A binder for the AraC/XylS-type helix-turn-helix domain of GadW, a transcriptional regulator from Escherichia coli O6:H1, faces a surface that mixes hydroxyl, amide and charged groups with exposed nonpolar side chains. Covering such a surface displaces water, and any polar group buried along the way needs a new partner.

The target sequence was: GKVERLISFDIAKRWYLRDIAERMYTSESLIKKKLQDENTCFSKILLASRMSMARRLLELRQIPLHTIAEKCGYSSTSYFINTFRQYYGVTPHQFSQH

The starting design, a 75-residue minibinder, was: MTEEEKEKLKEELKEEAFSPIDKVMGAKTSRLTKRIMAGEDDDDIDIEIEKLEKANRKVDPPQEKIEKAIDEAVN

Backbone model:
Amino acid sequence: GKVERLISFDIAKRWYLRDIAERMYTSESLIKKKLQDENTCFSKILLASRMSMARRLLELRQIPLHTIAEKCGYSSTSYFINTFRQYYGVTPHQFSQH
Amino acid sequence: MTEEEKEKLKEELKEEAFSPIDKVMGAKTSRLTKRIMAGEDDDDIDIEIEKLEKANRKVDPPQEKIEKAIDEAVN
């Protein structure tokens, strides 16, 4: 939907729900309710978008891990590695090995 | 050591540089990620994300240190 599309323009940005509300000319409460009606929430959408970008960048194979983390909006490589592992069940290195 | 073996070792060492942090911080990050994947929408979620990422950033190894360790291992 619109929230995913806004995030996709700049995945690395420090997105807050208020940023989305401002761009959609509405309130945080209305967006929260809309997302709840869709059985999701802002944090889940952001996580999914960033993990999808991380996977695509790893498939390119020439991008250093710390750069992938930065491009996905993470200021800590270790936080990124642990988040990726929990989300996909394997570390970024294991993912690259197939 | 072949070039392929060197390259594989380099990638292993880059990720292993973060292993000590995983021992200390990994459980908290994994629990937070699980909550997000489950669709939890607490006001506390954004605060916890910021706290954990900041804490991890303080202890992340500098890229220079990682590169030195790789050089010593393959040379």
């Amino acid at each position: 939907g619109k929230v995913e599309r806004l995030i996709s323009f700049d995945i690395a940005k420090r997105w807050y729900l208020r940023d989305i509300a401002e761009r959609m000319y509405t309130s945080e409460s209305l967006i929260k309710k809309k997302l709840q009606d869709e059985n999701t929430c802002f944090s889940k959408i952001l996580l999914a978008s960033r993990m999808s970008m991380a996977r695509r960048l790893l498939e390119l194979r020439q991008i250093p891990l710390h750069t992938i983390a930065e491009k996905c909006g993470y200021s800590s490589t270790s936080y990124f590695i642990n988040t990726f592992r929990q989300y996909y069940g394997v570390t970024p290195h294991q993912f690259s090995q197939h | 050591m072949t070039e392929e073996e060197k390259e594989k070792l380099k990638e292993e060492l880059k990720e292993e540089a973060f292993s000590p942090i995983d021992k200390v911080m990994g459980a908290k990050t994994s629990r937070l990620t699980k909550r997000i994947m489950a669709g939890e929408d607490d006001d506390d979620i954004d605060i916890e994300i910021e706290k954990l990422e900041k804490a991890n950033r303080k202890v992340d190894p500098p890229q220079e240190k990682i590169e030195k360790a790789i050089d010593e291992a393959v040379n």

All structures and binding outcomes here were computed, not measured. Each candidate was made from the parent, the best design up to that point, and its changes were kept only if it outranked that parent.

When F18V+L52F was applied, predicted binding weakened greatly. In the parent, the ring of binder Phe18, in the first helix, lay against target Thr77, Ser78 and Ile81, while Leu52, in the second helix, met target Tyr79. Lost packing or added crowding could have been responsible, but the candidate could not be placed reliably on the target.

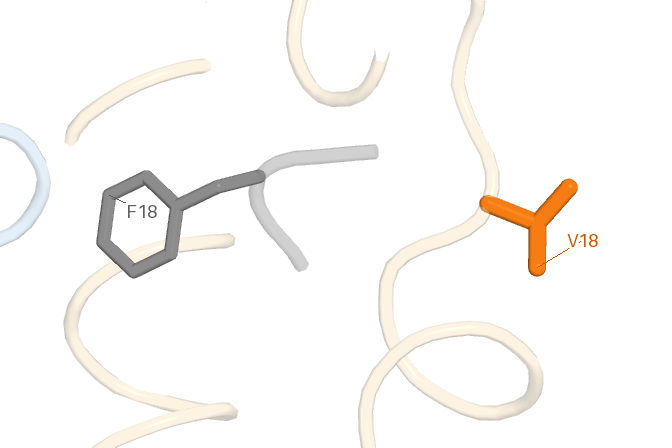
F18V is shown with the parent overlaid on the new pose and no target residue near enough to draw; close-ups show old side chains in gray, new ones in orange and target residues in blue. Throughout, dashed lines are the polar contacts of just the one model drawn; the discussion ignores those that don't recur across predictions.

The S30A variant was predicted to bind about as strongly as the parent. Binder Ser30 only grazed target Arg85 and Gln86, and alanine rested against Gln86, suggesting that the hydroxyl contributed little.

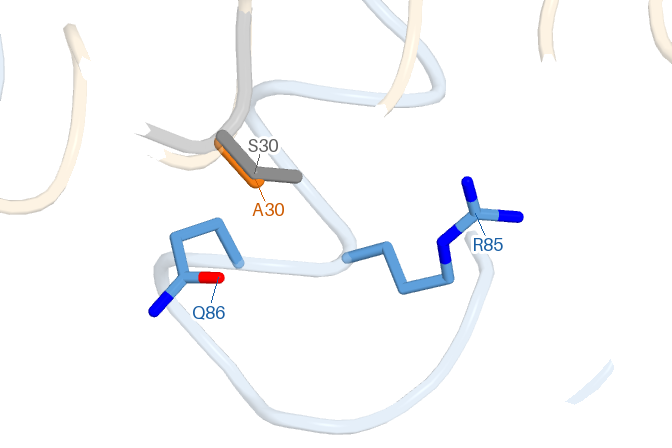
S30A is shown with target Arg85 and Gln86.

E12H+T33P+Q63L on the binder sent computed binding far down. The original residues had touched target His93, Gln86 and His66, respectively, and no dependable complex emerged without them. Proline, which lacks a backbone amide hydrogen, may have disrupted the first helix, although its effect was not isolated.

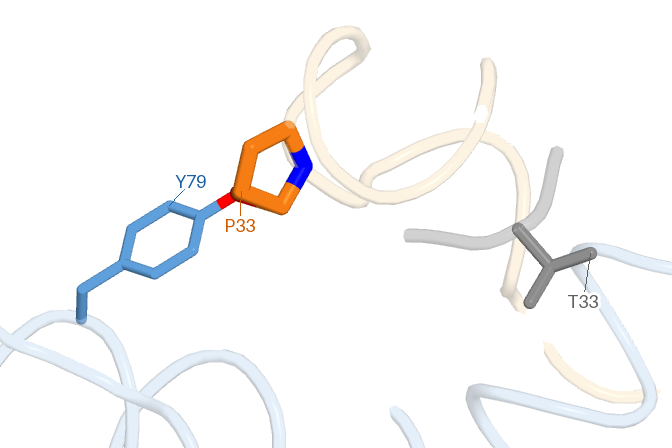
T33P is shown with target Tyr79, the parent overlaid on the new pose.

I49L was worth a look, because it slightly impaired predicted binding. Leucine in the second helix made fuller contact with target Tyr79, but salt bridges from binder Asp22 and Asp43 to target Arg85 and Lys32 disappeared, perhaps outweighing the local gain.

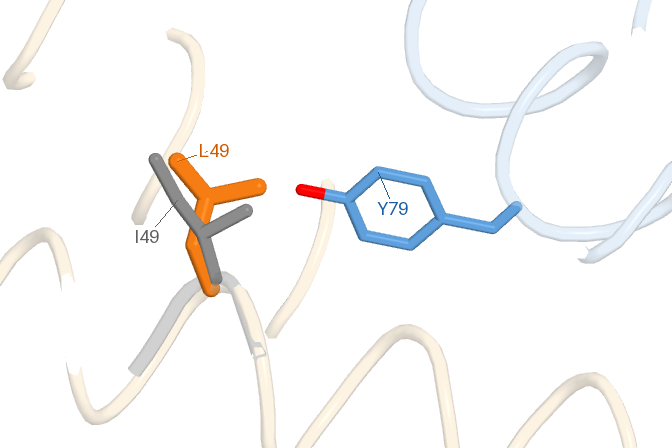
I49L is shown beside target Tyr79.

The K34S+I36E variant was modelled and judged detrimental. Binder Ser34 gained a hydrogen bond to target Gln86, but of Ile36's contacts with target Ser43, Lys44 and Leu47, glutamate kept only the last. A carboxylate beside leucine was a plausible cost, though either change could have contributed.

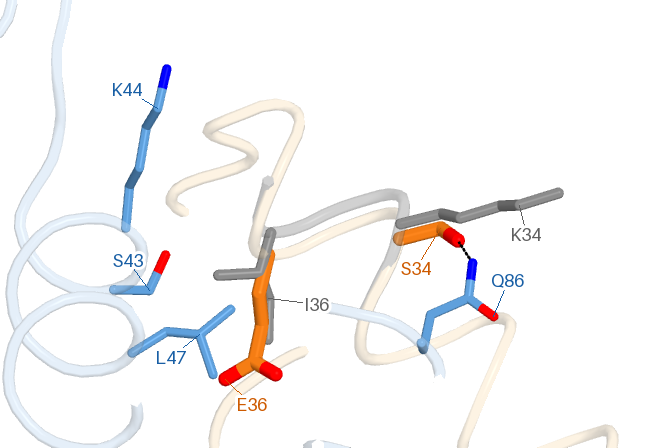
K34S+I36E is shown with target Ser43, Lys44, Leu47 and Gln86.

The computed verdict on K8E+E15Y+E16Q was improved binding, and this candidate became the parent. Binder Glu15 had hydrogen-bonded to target Thr91 and the His93 backbone; tyrosine instead lay against Leu65, Pro92 and His93. Binder Glu8 and Gln16 made no lasting contact, but charge acts at a distance, so the ring could not take sole credit.

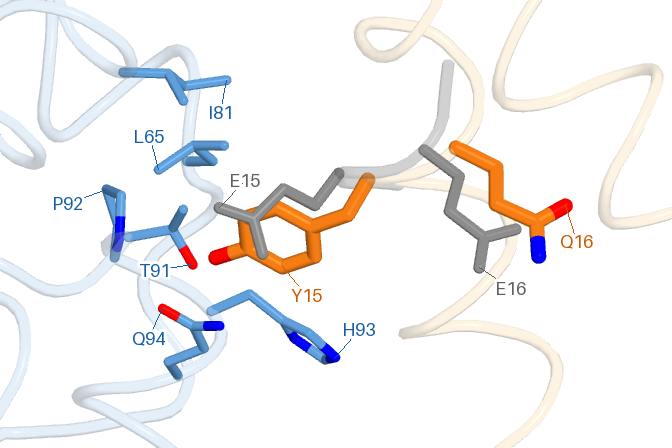
E15Y+E16Q is shown with target Leu65, Ile81, Thr91, Pro92, His93 and Gln94.

When N56F was applied, the modelled interaction weakened. Binder Asn56, in the second helix, had hydrogen-bonded to target Ser78 while touching Tyr79. Phenylalanine touched both and reached target Asn82, yet the added packing apparently did not repay the lost bond.

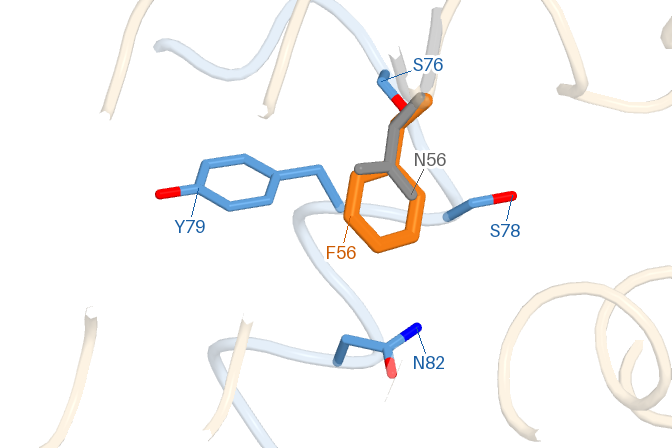
N56F is shown with target Ser76, Ser78, Tyr79 and Asn82.

The E12N+M37E variant was predicted to bind less strongly. Binder Asn12 gained a hydrogen bond to target His93. At the end of the first helix, Glu37 retained methionine's backbone bond to target Lys44 and contact with Tyr87, but lost Gln86. These contacts did not reveal which change was costly.

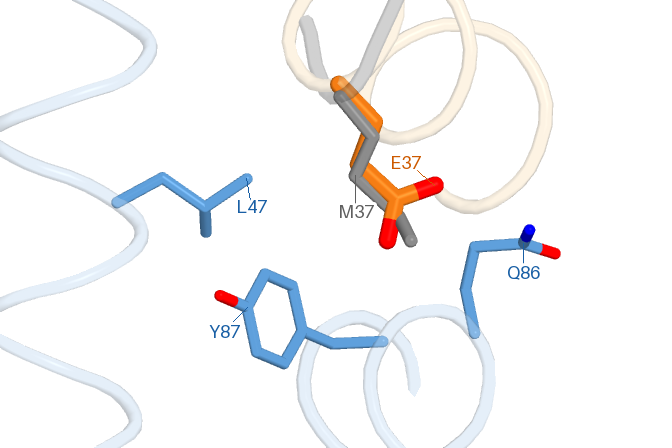
M37E is shown with target Leu47, Gln86 and Tyr87.

K14R+I49E on the binder raised computed binding, and both changes were carried forward. Binder Ile49 had only brushed target Tyr79, whereas glutamate lay against it and formed a hydrogen bond. A carboxylate suits a phenolic hydroxyl, making this a reasonable explanation, although binder Arg14, which had no stable contact, was not tested separately.

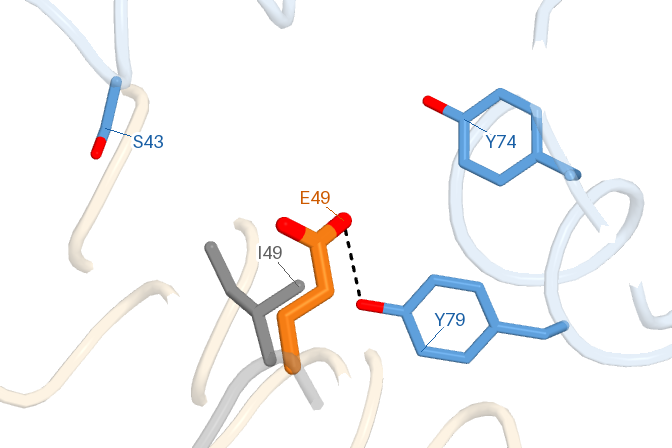
I49E is shown with target Ser43, Tyr74 and Tyr79.

Y15E+E50Y merited a look, because it hardly moved predicted binding. Binder Glu15 recovered its hydrogen bonds to target Thr91 and His93, while binder Tyr50 scarcely reached target Arg14. The salt bridge to target Arg85 was lost, so gains and losses may have cancelled.

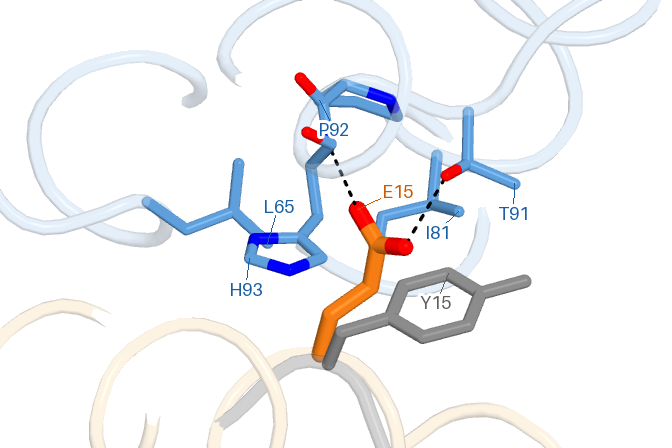
Y15E is shown with target Leu65, Ile81, Thr91, Pro92 and His93.

Modelling the N56L variant gave a detrimental verdict. Leucine, close to asparagine in size, preserved contact with target Tyr79 but could not hydrogen-bond to Ser78. Together with N56F, this implied that polarity mattered here more than bulk.

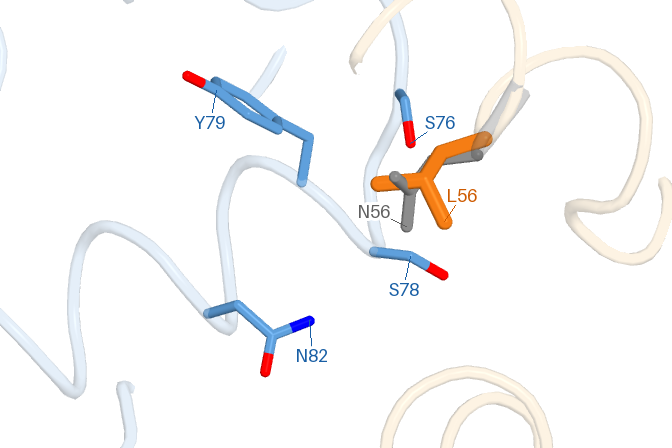
N56L is shown with target Ser76, Ser78, Tyr79 and Asn82.

The computed verdict on R57K+Q63K was steady binding. Binder Lys57 touched target Ser75 as arginine had. In the third helix, Lys63 exchanged glutamine's hydrogen bond to target His66 for a salt bridge to target Glu70, seemingly an even trade.

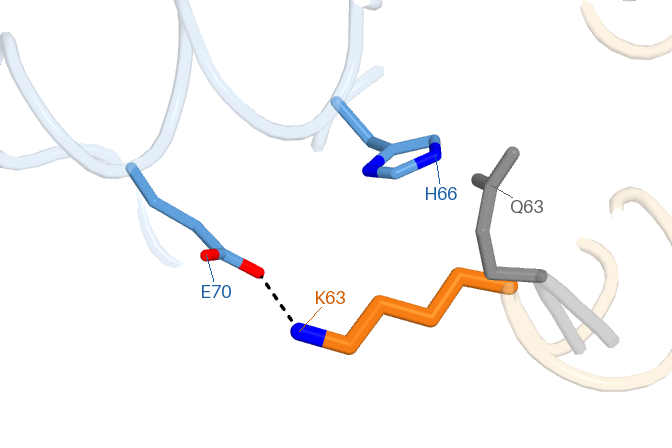
Q63K is shown with target His66 and Glu70.

When G26T+D41W was applied, predicted binding weakened. Binder Thr26 settled against target Asn82, and Trp41, in the loop after the first helix, extended aspartate's contact with target Cys41 to Leu17, Lys32 and Phe42. Those gains did not explain the result, though contacts lost by binder Tyr15 and Phe18 suggested a disturbed fit elsewhere.

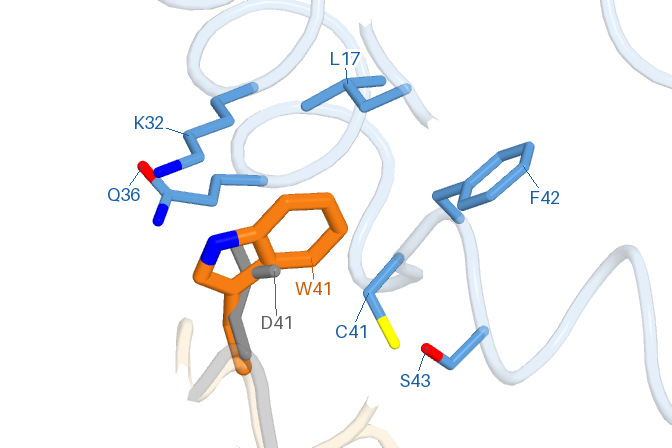
D41W is shown with target Leu17, Lys32, Gln36, Cys41, Phe42 and Ser43.

The Y15L+D60T variant was expected to bind far less strongly. Binder Asp60, in the loop after the second helix, had hydrogen-bonded to target Ser76, Ser78 and the Thr77 backbone; neutral threonine lost this whole network. Binder Leu15 also gave up target Ile81 and Thr91, so the penalty may have been shared.

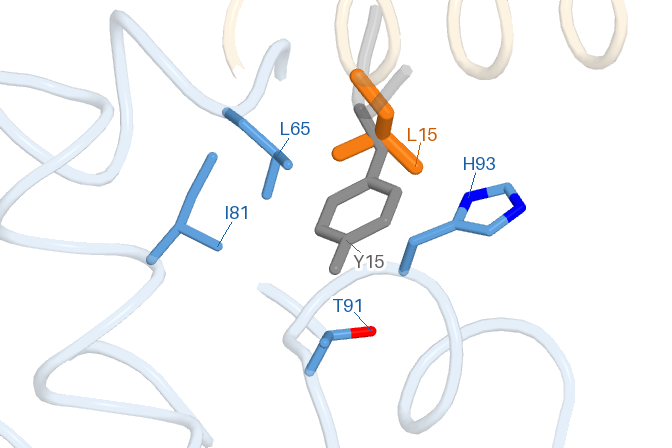
Y15L is shown with target Leu65, Ile81, Thr91 and His93.

M37E alone moved computed binding slightly up and was retained. Glutamate made less direct contact than methionine, but binder Asp41 gained a salt bridge to target Lys32, and binder Ser30 a hydrogen bond to target Gln86. The benefit may have been indirect, and the earlier decline with E12N+M37E probably reflected Asn12 or the different parent.

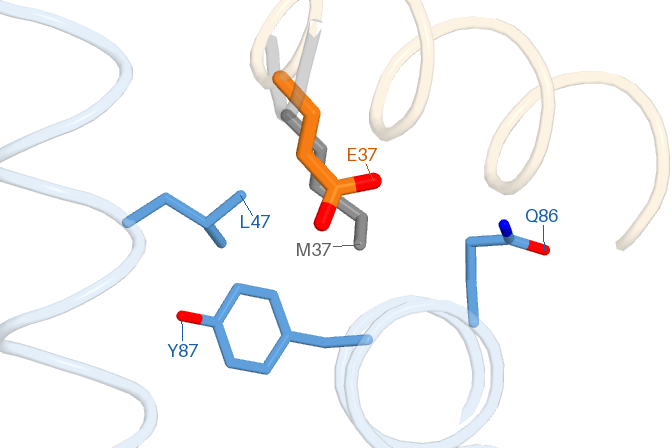
M37E is shown near target Leu47, Gln86 and Tyr87.

R57E+Q63R deserved a look, because it probably impaired predicted binding. Binder Glu57 preserved the hydrogen bond to target Ser75, while binder residue 63 left target His66 for Ser78 and Ile81. Contacts lost at target His93 might account for this uncertain decline.

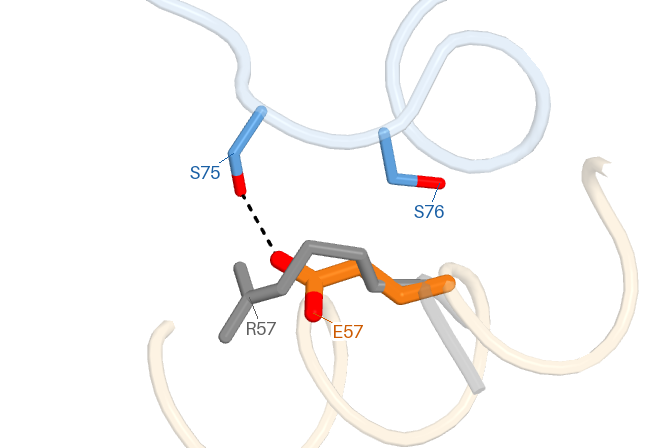
R57E is shown with target Ser75 and Ser76.

The D22S+T29G+E53Y variant was modelled and judged severely detrimental. Binder Asp22 and Glu53 had formed salt bridges to target Arg85 and Arg14, respectively, and both vanished, along with Glu53's hydrogen bonds to target Ser75 and Ser76. Glycine also removed binder Thr29's packing against target Tyr79, Asn82 and Thr83. Any of these losses could have mattered.

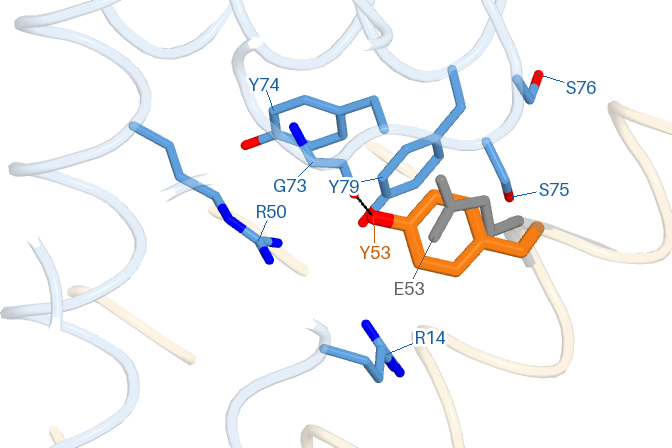
E53Y is shown with target Arg14, Arg50, Gly73, Tyr74, Ser75, Ser76 and Tyr79.

The computed verdict on Y15E+I21V was improved binding, making this the parent. Binder Glu15 again hydrogen-bonded to target Thr91 and the His93 backbone, and the smaller Val21 kept the binder's contact with target Ser78. Because glutamate had been removed in one improved candidate and restored in a neutral one, the gain may have depended on valine or on the combination.

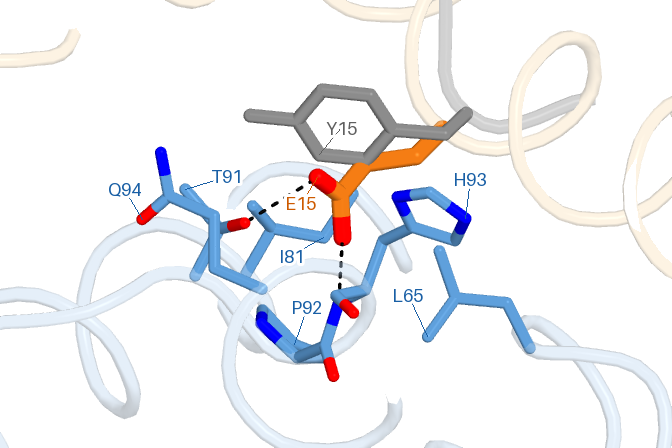
Y15E is shown with target Leu65, Ile81, Thr91, Pro92, His93 and Gln94.

When E11Q was applied, predicted binding persisted essentially unchanged. Binder Glu11 had only skimmed the target, whereas glutamine hydrogen-bonded to the backbone of target Ile63. Such a peripheral bond may be worth little more than the bond to water it replaces.

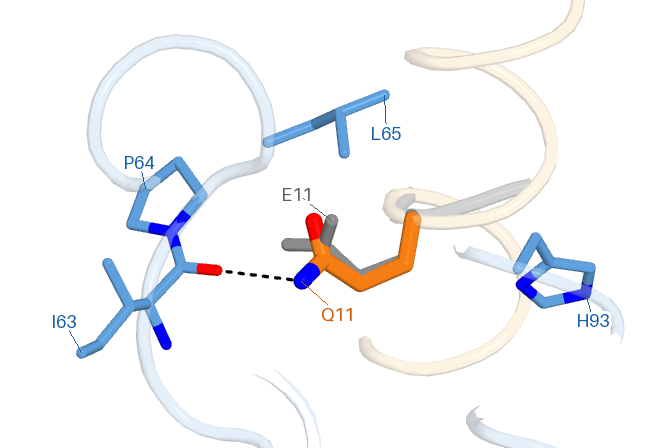
E11Q is shown with target Ile63, Pro64, Leu65 and His93.

The best design overall carried K8E+K14R+E16Q+I21V+M37E+I49E, with position 15 back at glutamate. It was predicted to bind far better than the start, through a confidently modelled interface.

Its sequence was: MTEEEKEELKEELREQAFSPVDKVMGAKTSRLTKRIEAGEDDDDIDIEEEKLEKANRKVDPPQEKIEKAIDEAVN

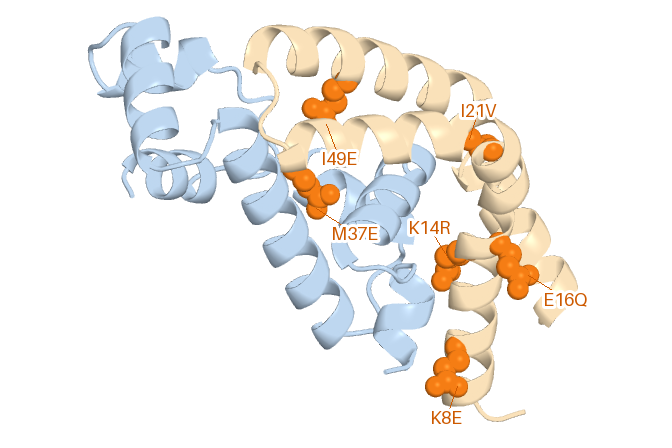
The final complex is shown with the target in pale blue, the binder in pale orange and side chains that differ from the start as orange spheres.

The predictions favored a binder that supplied polar partners to the target stretch from Ser75 to Tyr79, through binder Glu49, Glu53, Asn56 and Asp60. The evidence was cleanest for Asn56, which was changed on its own. Binder Phe18, Val21, Thr29, Ile36 and Leu52 provided the surrounding packing, and position 15 accommodated glutamate or tyrosine against target His93. Acidic side chains met the target's basic ones: binder Glu4 and Glu8 paired with Arg61, Asp22 with Arg85, Asp41 and Asp43 with Lys32, and Glu53 with Arg14.

The predictions disfavored nonpolar replacements for binder Asn56, as well as combinations that shrank Phe18, placed proline in the first helix, put a charge at position 36 or removed the carboxylates at 22, 53 and 60. They favored preserving hydrogen bonds and salt bridges over merely adding bulk to touch more of the target.